Client: The target is a bacterial phage baseplate plug family protein, or possibly one domain of it: MAITTIYELPLFADSTNYRYSTALGGQSLGIRLYWNSRAGLWHMDVLRDDESPIYTGLALVPQFPLLADIPNTELPGYFLLKPINIELGVSPTDKLKDDPLSIASLFKLFYMLPGEGQRYGDAPRPGDWDEIIQAFYVRR

The starting minibinder is: DIEEIEFDEVENIGELIFLALDYISKRSKNSGKGKVKDRTYVVRSKDLPEDNVVIIKRTIVEV

Predicted complex (target, then binder):
């Protein structure tokens, strides 16, 4: 099966530390999101229904596919924090350091569940977001 | 409810995934709290095998 399913996870604009429950790929999970001012990045915990951790302290680095290269039959997908809009010479990460709550207006958070035979390598790579966007739109 | 989206001139599934993510990222803002209307996007390209499909769902969350 070559179907890729993507789940859009909400980001809140009113708190720097919050938790919600949701279902991803039919699996009930707890998601905790919190700002780490020392690292200058939001972090995420992924919890089971019983609050036991699957992963803790995942740093949400924009455009970097979290867990994409880690085999885990319990959580087979990966997470992607994607900037909504790319402006040349402007860093959304720098804006987050000034205002962590701006994450809700600057980014979308996705959980990517690839179909059988598909690999992360077909998704945008870590690196300069402007370069990735320009490569796609110029080619078209 | 279901919305179908089609992109042309796509050479592989990775390009389709990228275009789908870019499209969705620009259409709506994060709503934040509570339940959001469940909407599913089905993304295809005639330039790819028929079973190469990207499905995008908004999650239902409980705070």
């Amino acid at each position: 099966m070559a179907i890729t399913t993507i789940y859009e996870l909400p980001l809140f604009a009113d708190s720097t530390n919050y938790r919600y429950s949701t279902a991803l790929g039919g699996q009930s999970l707890g998601i905790r999101l919190y700002w780490n001012s020392r690292a200058g990045l939001w972090h995420m915990d992924v919890l089971r229904d019983d609050e036991s951790p699957i992963y803790t302290g995942l740093a949400l680095v924009p455009q970097f596919p979290l867990l994409a290269d880690i085999p885990n039959t319990e959580l087979p997908g990966y997470f992607l924090l994607k900037p909504i809009n790319i402006e040349l010479g402007v860093s959304p990460t720098d804006k987050l350091k000034d205002d962590p709550l701006s994450i809700a207006s600057l980014f979308k958070l996705f959980y990517m569940l690839p179909g059988e035979g598909q690999r992360y390598g077909d998704a945008p790579r870590p690196g300069d977001w402007d370069e990735i966007i320009q490569a796609f739109y110029v080619r078209r | 409810d279901i919305e179908e989206i089609e992109f042309d001139e796509v050479e592989n599934i990775g390009e389709l995934i990228f275009l789908a993510l870019d499209y969705i990222s620009k259409r709506s803002k994060n709503s934040g709290k509570g339940k959001v209307k469940d909407r599913t996007y089905v993304v295809r390209s005639k330039d790819l095998p028929e079973d190469n499909v990207v499905i995008i769902k908004r999650t239902i969350v409980e705070v």

Consultant: All structures and changes in binding here are predictions, and none is a measurement.

Client: What about E15D, K26L and T59F? Binder E15 forms a salt bridge with target R139, K26 grazes target I84, and T59 contacts target Y7, E8 and L9.

Consultant: This candidate is predicted to bind more weakly. The salt bridge and T59's hydrogen bonds to target E8 disappear. Shorter aspartate may not reach, and phenylalanine may crowd the backbone pairing.

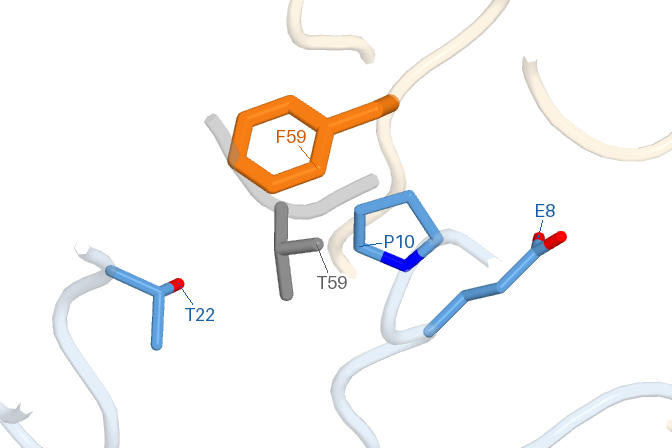
T59F near target E8, P10 and T22, with the old binder laid onto the new pose (old side chain gray, new orange, target residues blue). Each close-up shows one of several predicted models, with close polar atoms joined by dashes; the discussion ignores those that don't recur across predictions.

Client: And L19W, L21F and E62N? L19 touches target R140, L21 sits against target I6, K82, F110 and M112, and E62 pairs backbones with target S21.

Consultant: The calculation disfavors them. N62 keeps the pairing, but W19 finds no steady partner and F21 loses target M112, perhaps because a rigid ring fits less well.

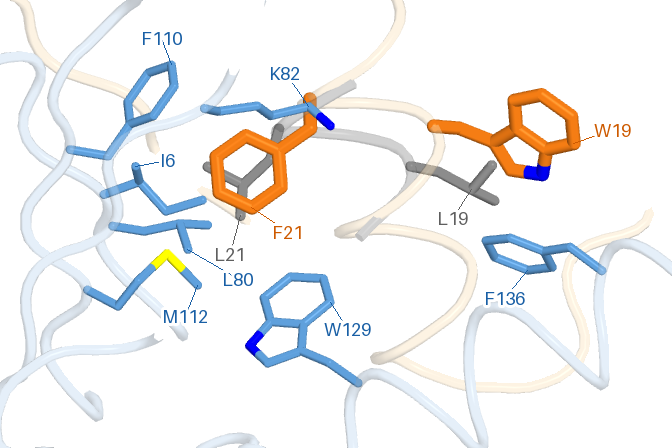
L21F and L19W with target I6, K82, F110, M112 and F136.

Client: Suppose L21A shrinks that leucine, alongside E62V and V63I? V63 rests on target F12.

Consultant: Predicted binding is far worse, with no reliable pose to read contacts from. Losing the leucine's packing may contribute.

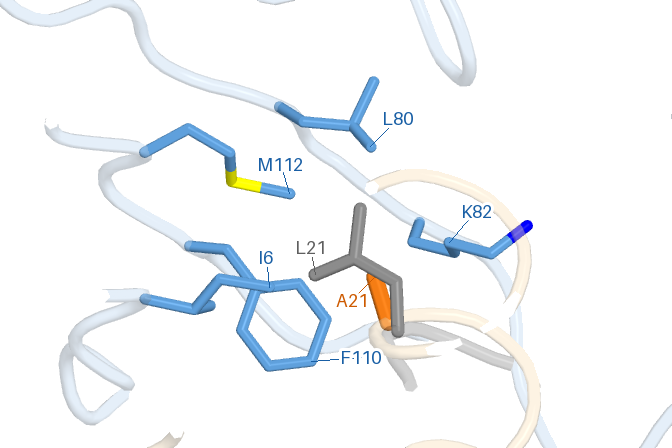
L21A with target I6, K82, F110 and M112.

Client: What if L21A comes with E15L and R58K? Like E15, R58 makes a salt bridge, in its case to target E8.

Consultant: Expect a weaker binder. Both salt bridges go, and A21 only skims the leucine's partners, probably leaving that patch underfilled.

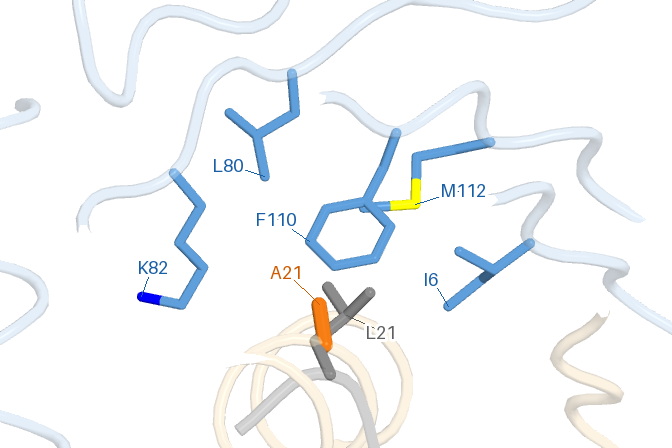
L21A beside target I6, L80, F110 and M112.

Client: How about N30K and K57V? N30 hydrogen-bonds to the backbone of target A104 and F107. K57 pairs with target I6 and E8 and touches Y7.

Consultant: The combination is predicted to be harmful. V57 preserves those contacts while K30 holds none, suggesting that the compact asparagine amide anchors this loop.

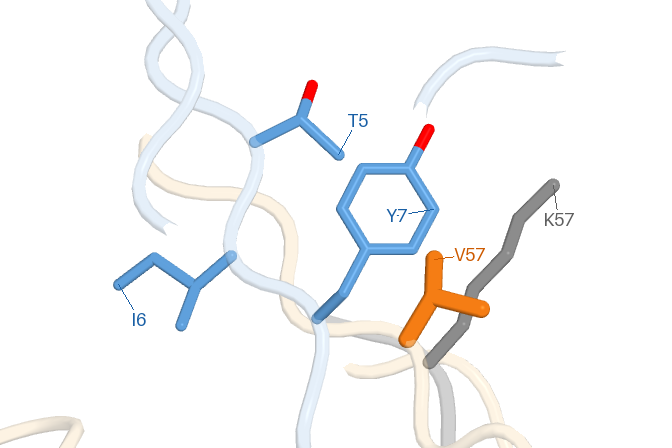
K57V with target T5, I6 and Y7.

Client: What of N12S, I13F and K33P? N12 has no steady partner, I13 touches target Q118, and K33 forms a salt bridge with target D14.

Consultant: This candidate is predicted to bind more tightly and becomes the template. S12 stays free, F13 lies on target A2, I3 and T4, and P33 meets target F12. The added nonpolar packing plausibly outweighs lost salt bridges at binder positions 15 and 33.

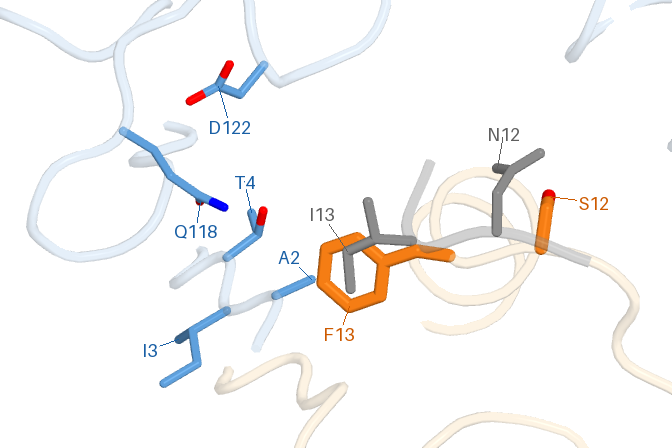
I13F and N12S with target A2, I3, T4 and Q118.

Client: And E15L with L21W? E15 now lacks a steady contact, while L21 also reaches target W129.

Consultant: They are predicted to bind worse. L15 gains target F136, but W21 trades target I6 and M112 for L80. Leucine seems to fit better than smaller or larger replacements, though none is tested alone.

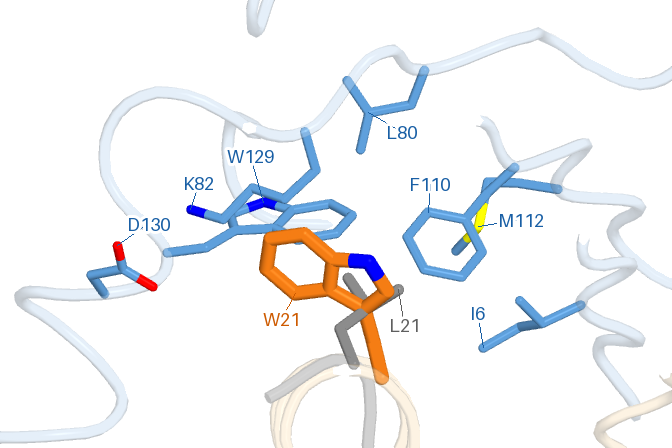
L21W with target I6, L80, F110, M112 and W129.

Client: What about F13S, I56M and K57M? F13 covers target A2 through T4, I56 touches target I6, and K57 pairs with target I6 and E8.

Consultant: The calculation strongly disfavors this candidate. S13 loses contact and the pose shifts, with M56 now pairing with target T4 and I6, and M57 touching target I6 and F110. The binder's strand appears to slip out of register.

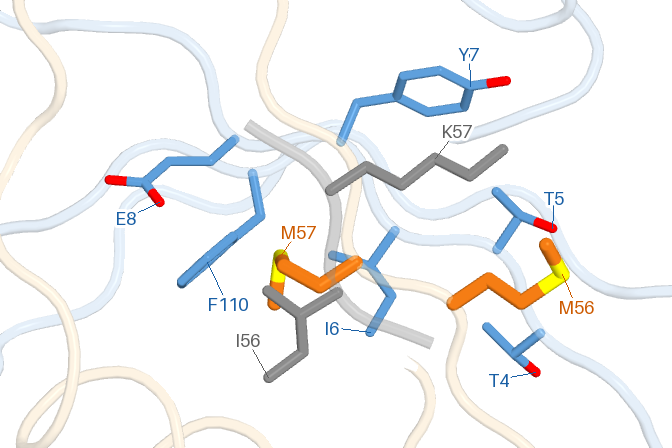
K57M and I56M along target T4 through E8 and F110.

Client: And A20E with K29H? A20 has no steady target contact, and K29 just brushes target K108.

Consultant: A much weaker binder is expected, and no trustworthy pose emerges. The old contacts don't explain this, though a charge at position 20 might disturb the binder's own fold.

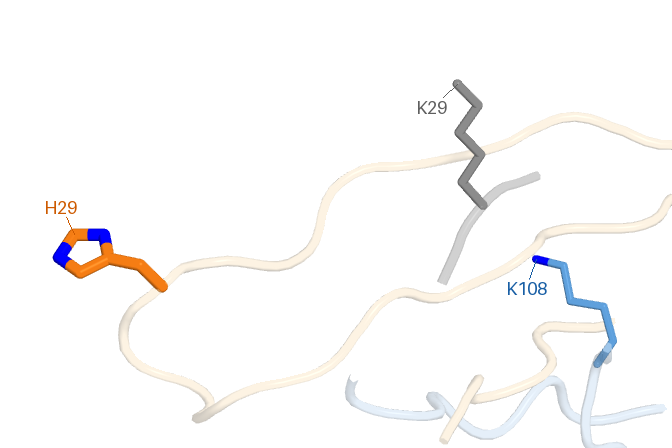
K29H near target K108, with the variant laid onto the earlier design's pose.

Client: How do I24V and I60S fare? I24 leans on target F110, and I60's backbone hydrogen-bonds to target T22.

Consultant: Together they are predicted to be helpful, so the template takes both. V24 touches target E8, S60 only grazes target T22, and binder F18 gains target F136. Smaller side chains may let the helix settle, but the contacts give no clear explanation.

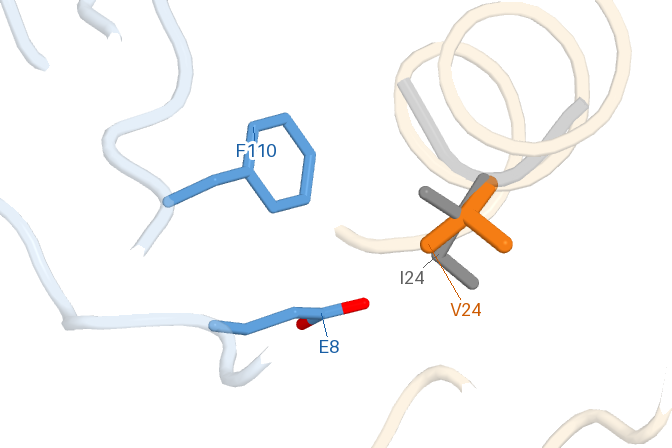
I24V with target E8 and F110.

Client: What about I56M, R58Y and V61W? I56 touches target I6, R58 target E8, and V61 target P10, Y20 and T22.

Consultant: Binding is predicted to weaken. M56 and Y58 keep their partners, while W61 swaps target T22 for F12. Binder S28 and N30 each lose a hydrogen bond, so the added bulk may displace their loop.

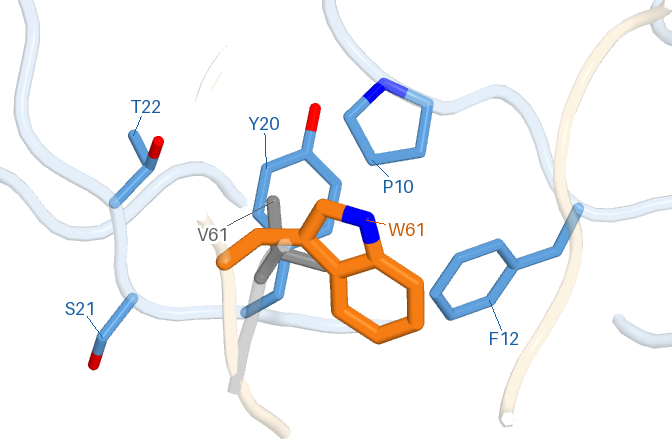
V61W with target P10, F12, Y20 and T22.

Client: And L19A with E62K? L19 has no steady contact now, and E62 pairs with target S21.

Consultant: The calculation favors this pair, which joins the template. A19 packs against target F136, binder S25 reaches target I84, and K62 keeps the backbone pairing. Alanine may allow a closer approach, although neither mutation can be credited alone.

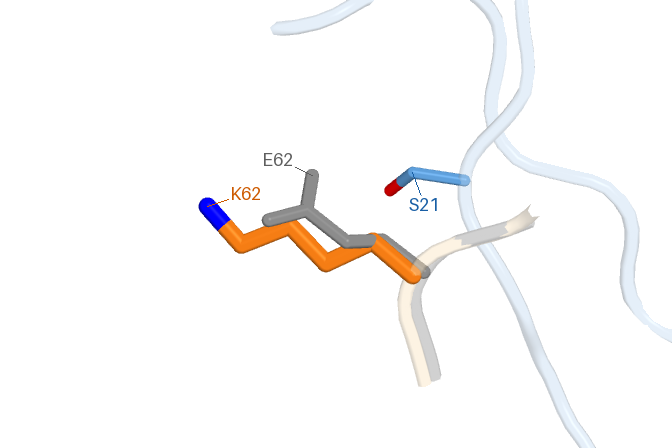
E62K with target S21.

Client: What do S31P and I56V do? S31 lightly touches target P10, L11 and F12, and I56 rests on target I6.

Consultant: They are predicted to be harmless, without real gain, so the template stays. P31 remains peripheral, and V56 keeps target I6 while adding E8. A smaller branched side chain apparently suffices.

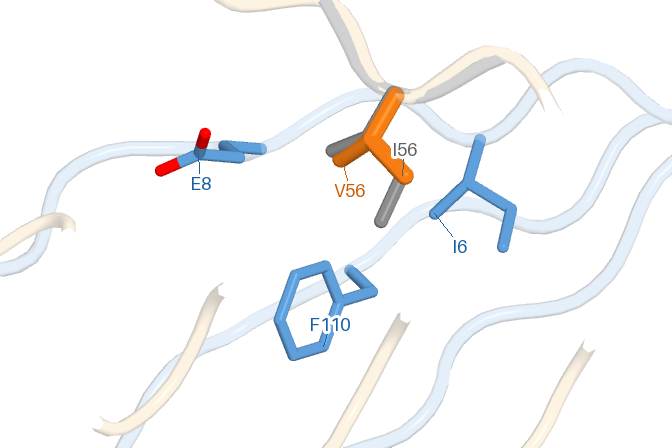
I56V with target I6, E8 and F110.

Client: What if S31P comes with G14E instead? G14 skims target P124 and I132.

Consultant: Predicted binding is about the same. E14 finds no steady partner and P31 still only grazes the target, so both probably sit at the margin.

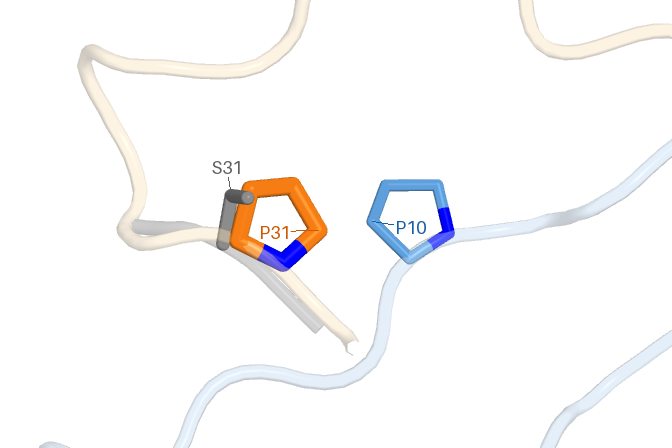
S31P near target P10.

Client: And G14E and S31P plus R58T, where R58 touches target E8?

Consultant: The calculation is indifferent. T58 keeps that contact and P31 packs against target P10, while E14 nears the like charge of target D128. Arginine seems dispensable at binder position 58.

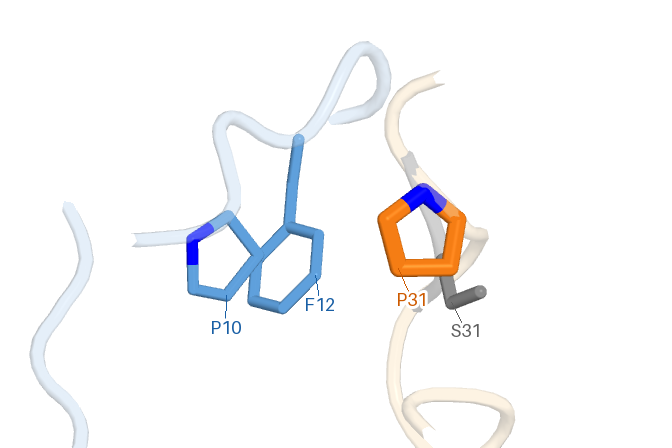
S31P with target P10 and F12.

Client: How about K57I and K62R? K57 pairs with target I6 and E8 and touches T5 and Y7, while K62 pairs with target S21.

Consultant: No real change in binding is predicted. All those contacts persist, probably because backbone hydrogen bonds can survive a side-chain swap.

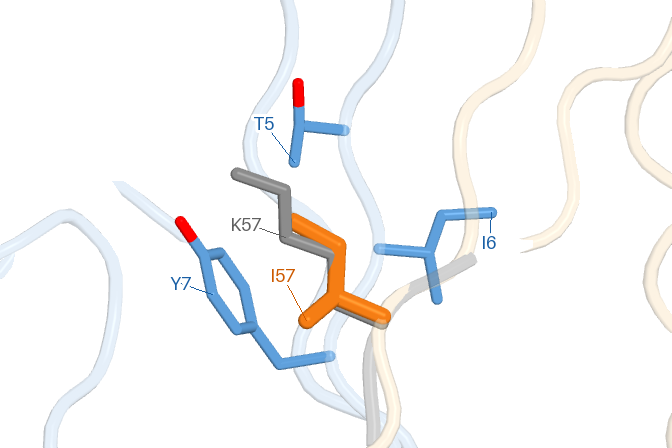
K57I with target T5, I6 and Y7.

Client: And F18E with N52F? F18 nestles among target K82, W129, I132, I133, F136 and Y137, and N52 hydrogen-bonds to target A2's backbone.

Consultant: This candidate is predicted to bind worse. E18 makes a salt bridge with target K82 but gives up the hydrophobic packing, and F52 touches target A2 without the hydrogen bond. One charge pair seems poor compensation.

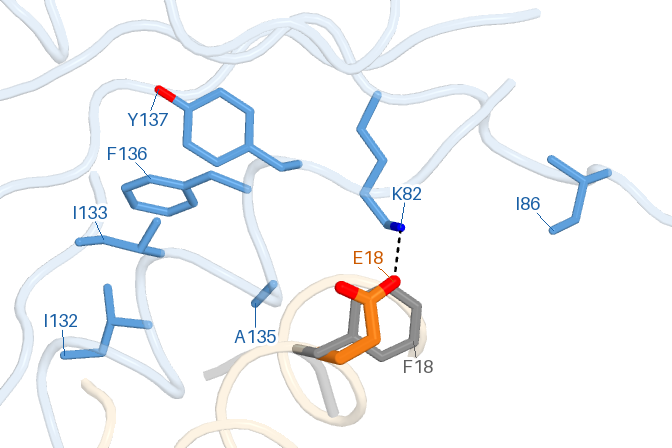
F18E with target K82, I132, I133, F136 and Y137.

Client: Which design is best overall?

Consultant: The template carrying N12S, I13F, L19A, I24V, K33P, I60S and E62K is predicted to bind far better than the start, with a confidently modelled interface: DIEEIEFDEVESFGELIFAALDYVSKRSKNSGPGKVKDRTYVVRSKDLPEDNVVIIKRTSVKV

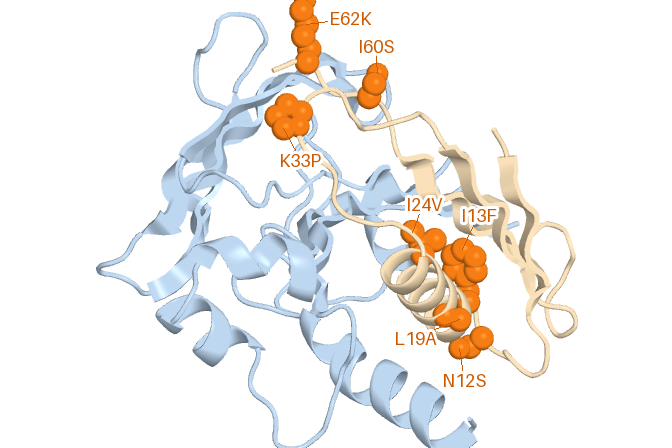
The final complex, with the target pale blue, the binder pale orange and side chains that differ from the start as orange spheres.

Client: So what does this target want from a binder?

Consultant: The predictions favor a binder strand, around positions 53 to 57, paired with target A2 through E8, and a hydrophobic helix face beside it. On that helix they favor aromatic F13 over the target's first residues, aromatic F18 against the target's W129 to Y137 region, and medium-sized L21 against target I6, F110 and M112. Small residues suit binder positions 19 and 24.

Around that core, the favored design has N30 hydrogen-bonding to the target backbone, P33 on target F12 and compact V61 by target Y20. Its acidic E11 and E15 meet target R139, and D22 meets target K82. Binder positions 57 and 62 appear to tolerate some substitution.

The calculation disfavors candidates with charge at binder positions 18, 20 or 30, a resized L21, large rings at 59 or 61, or a slipped strand. Since the mutations all come in groups, these single-position preferences remain inferences.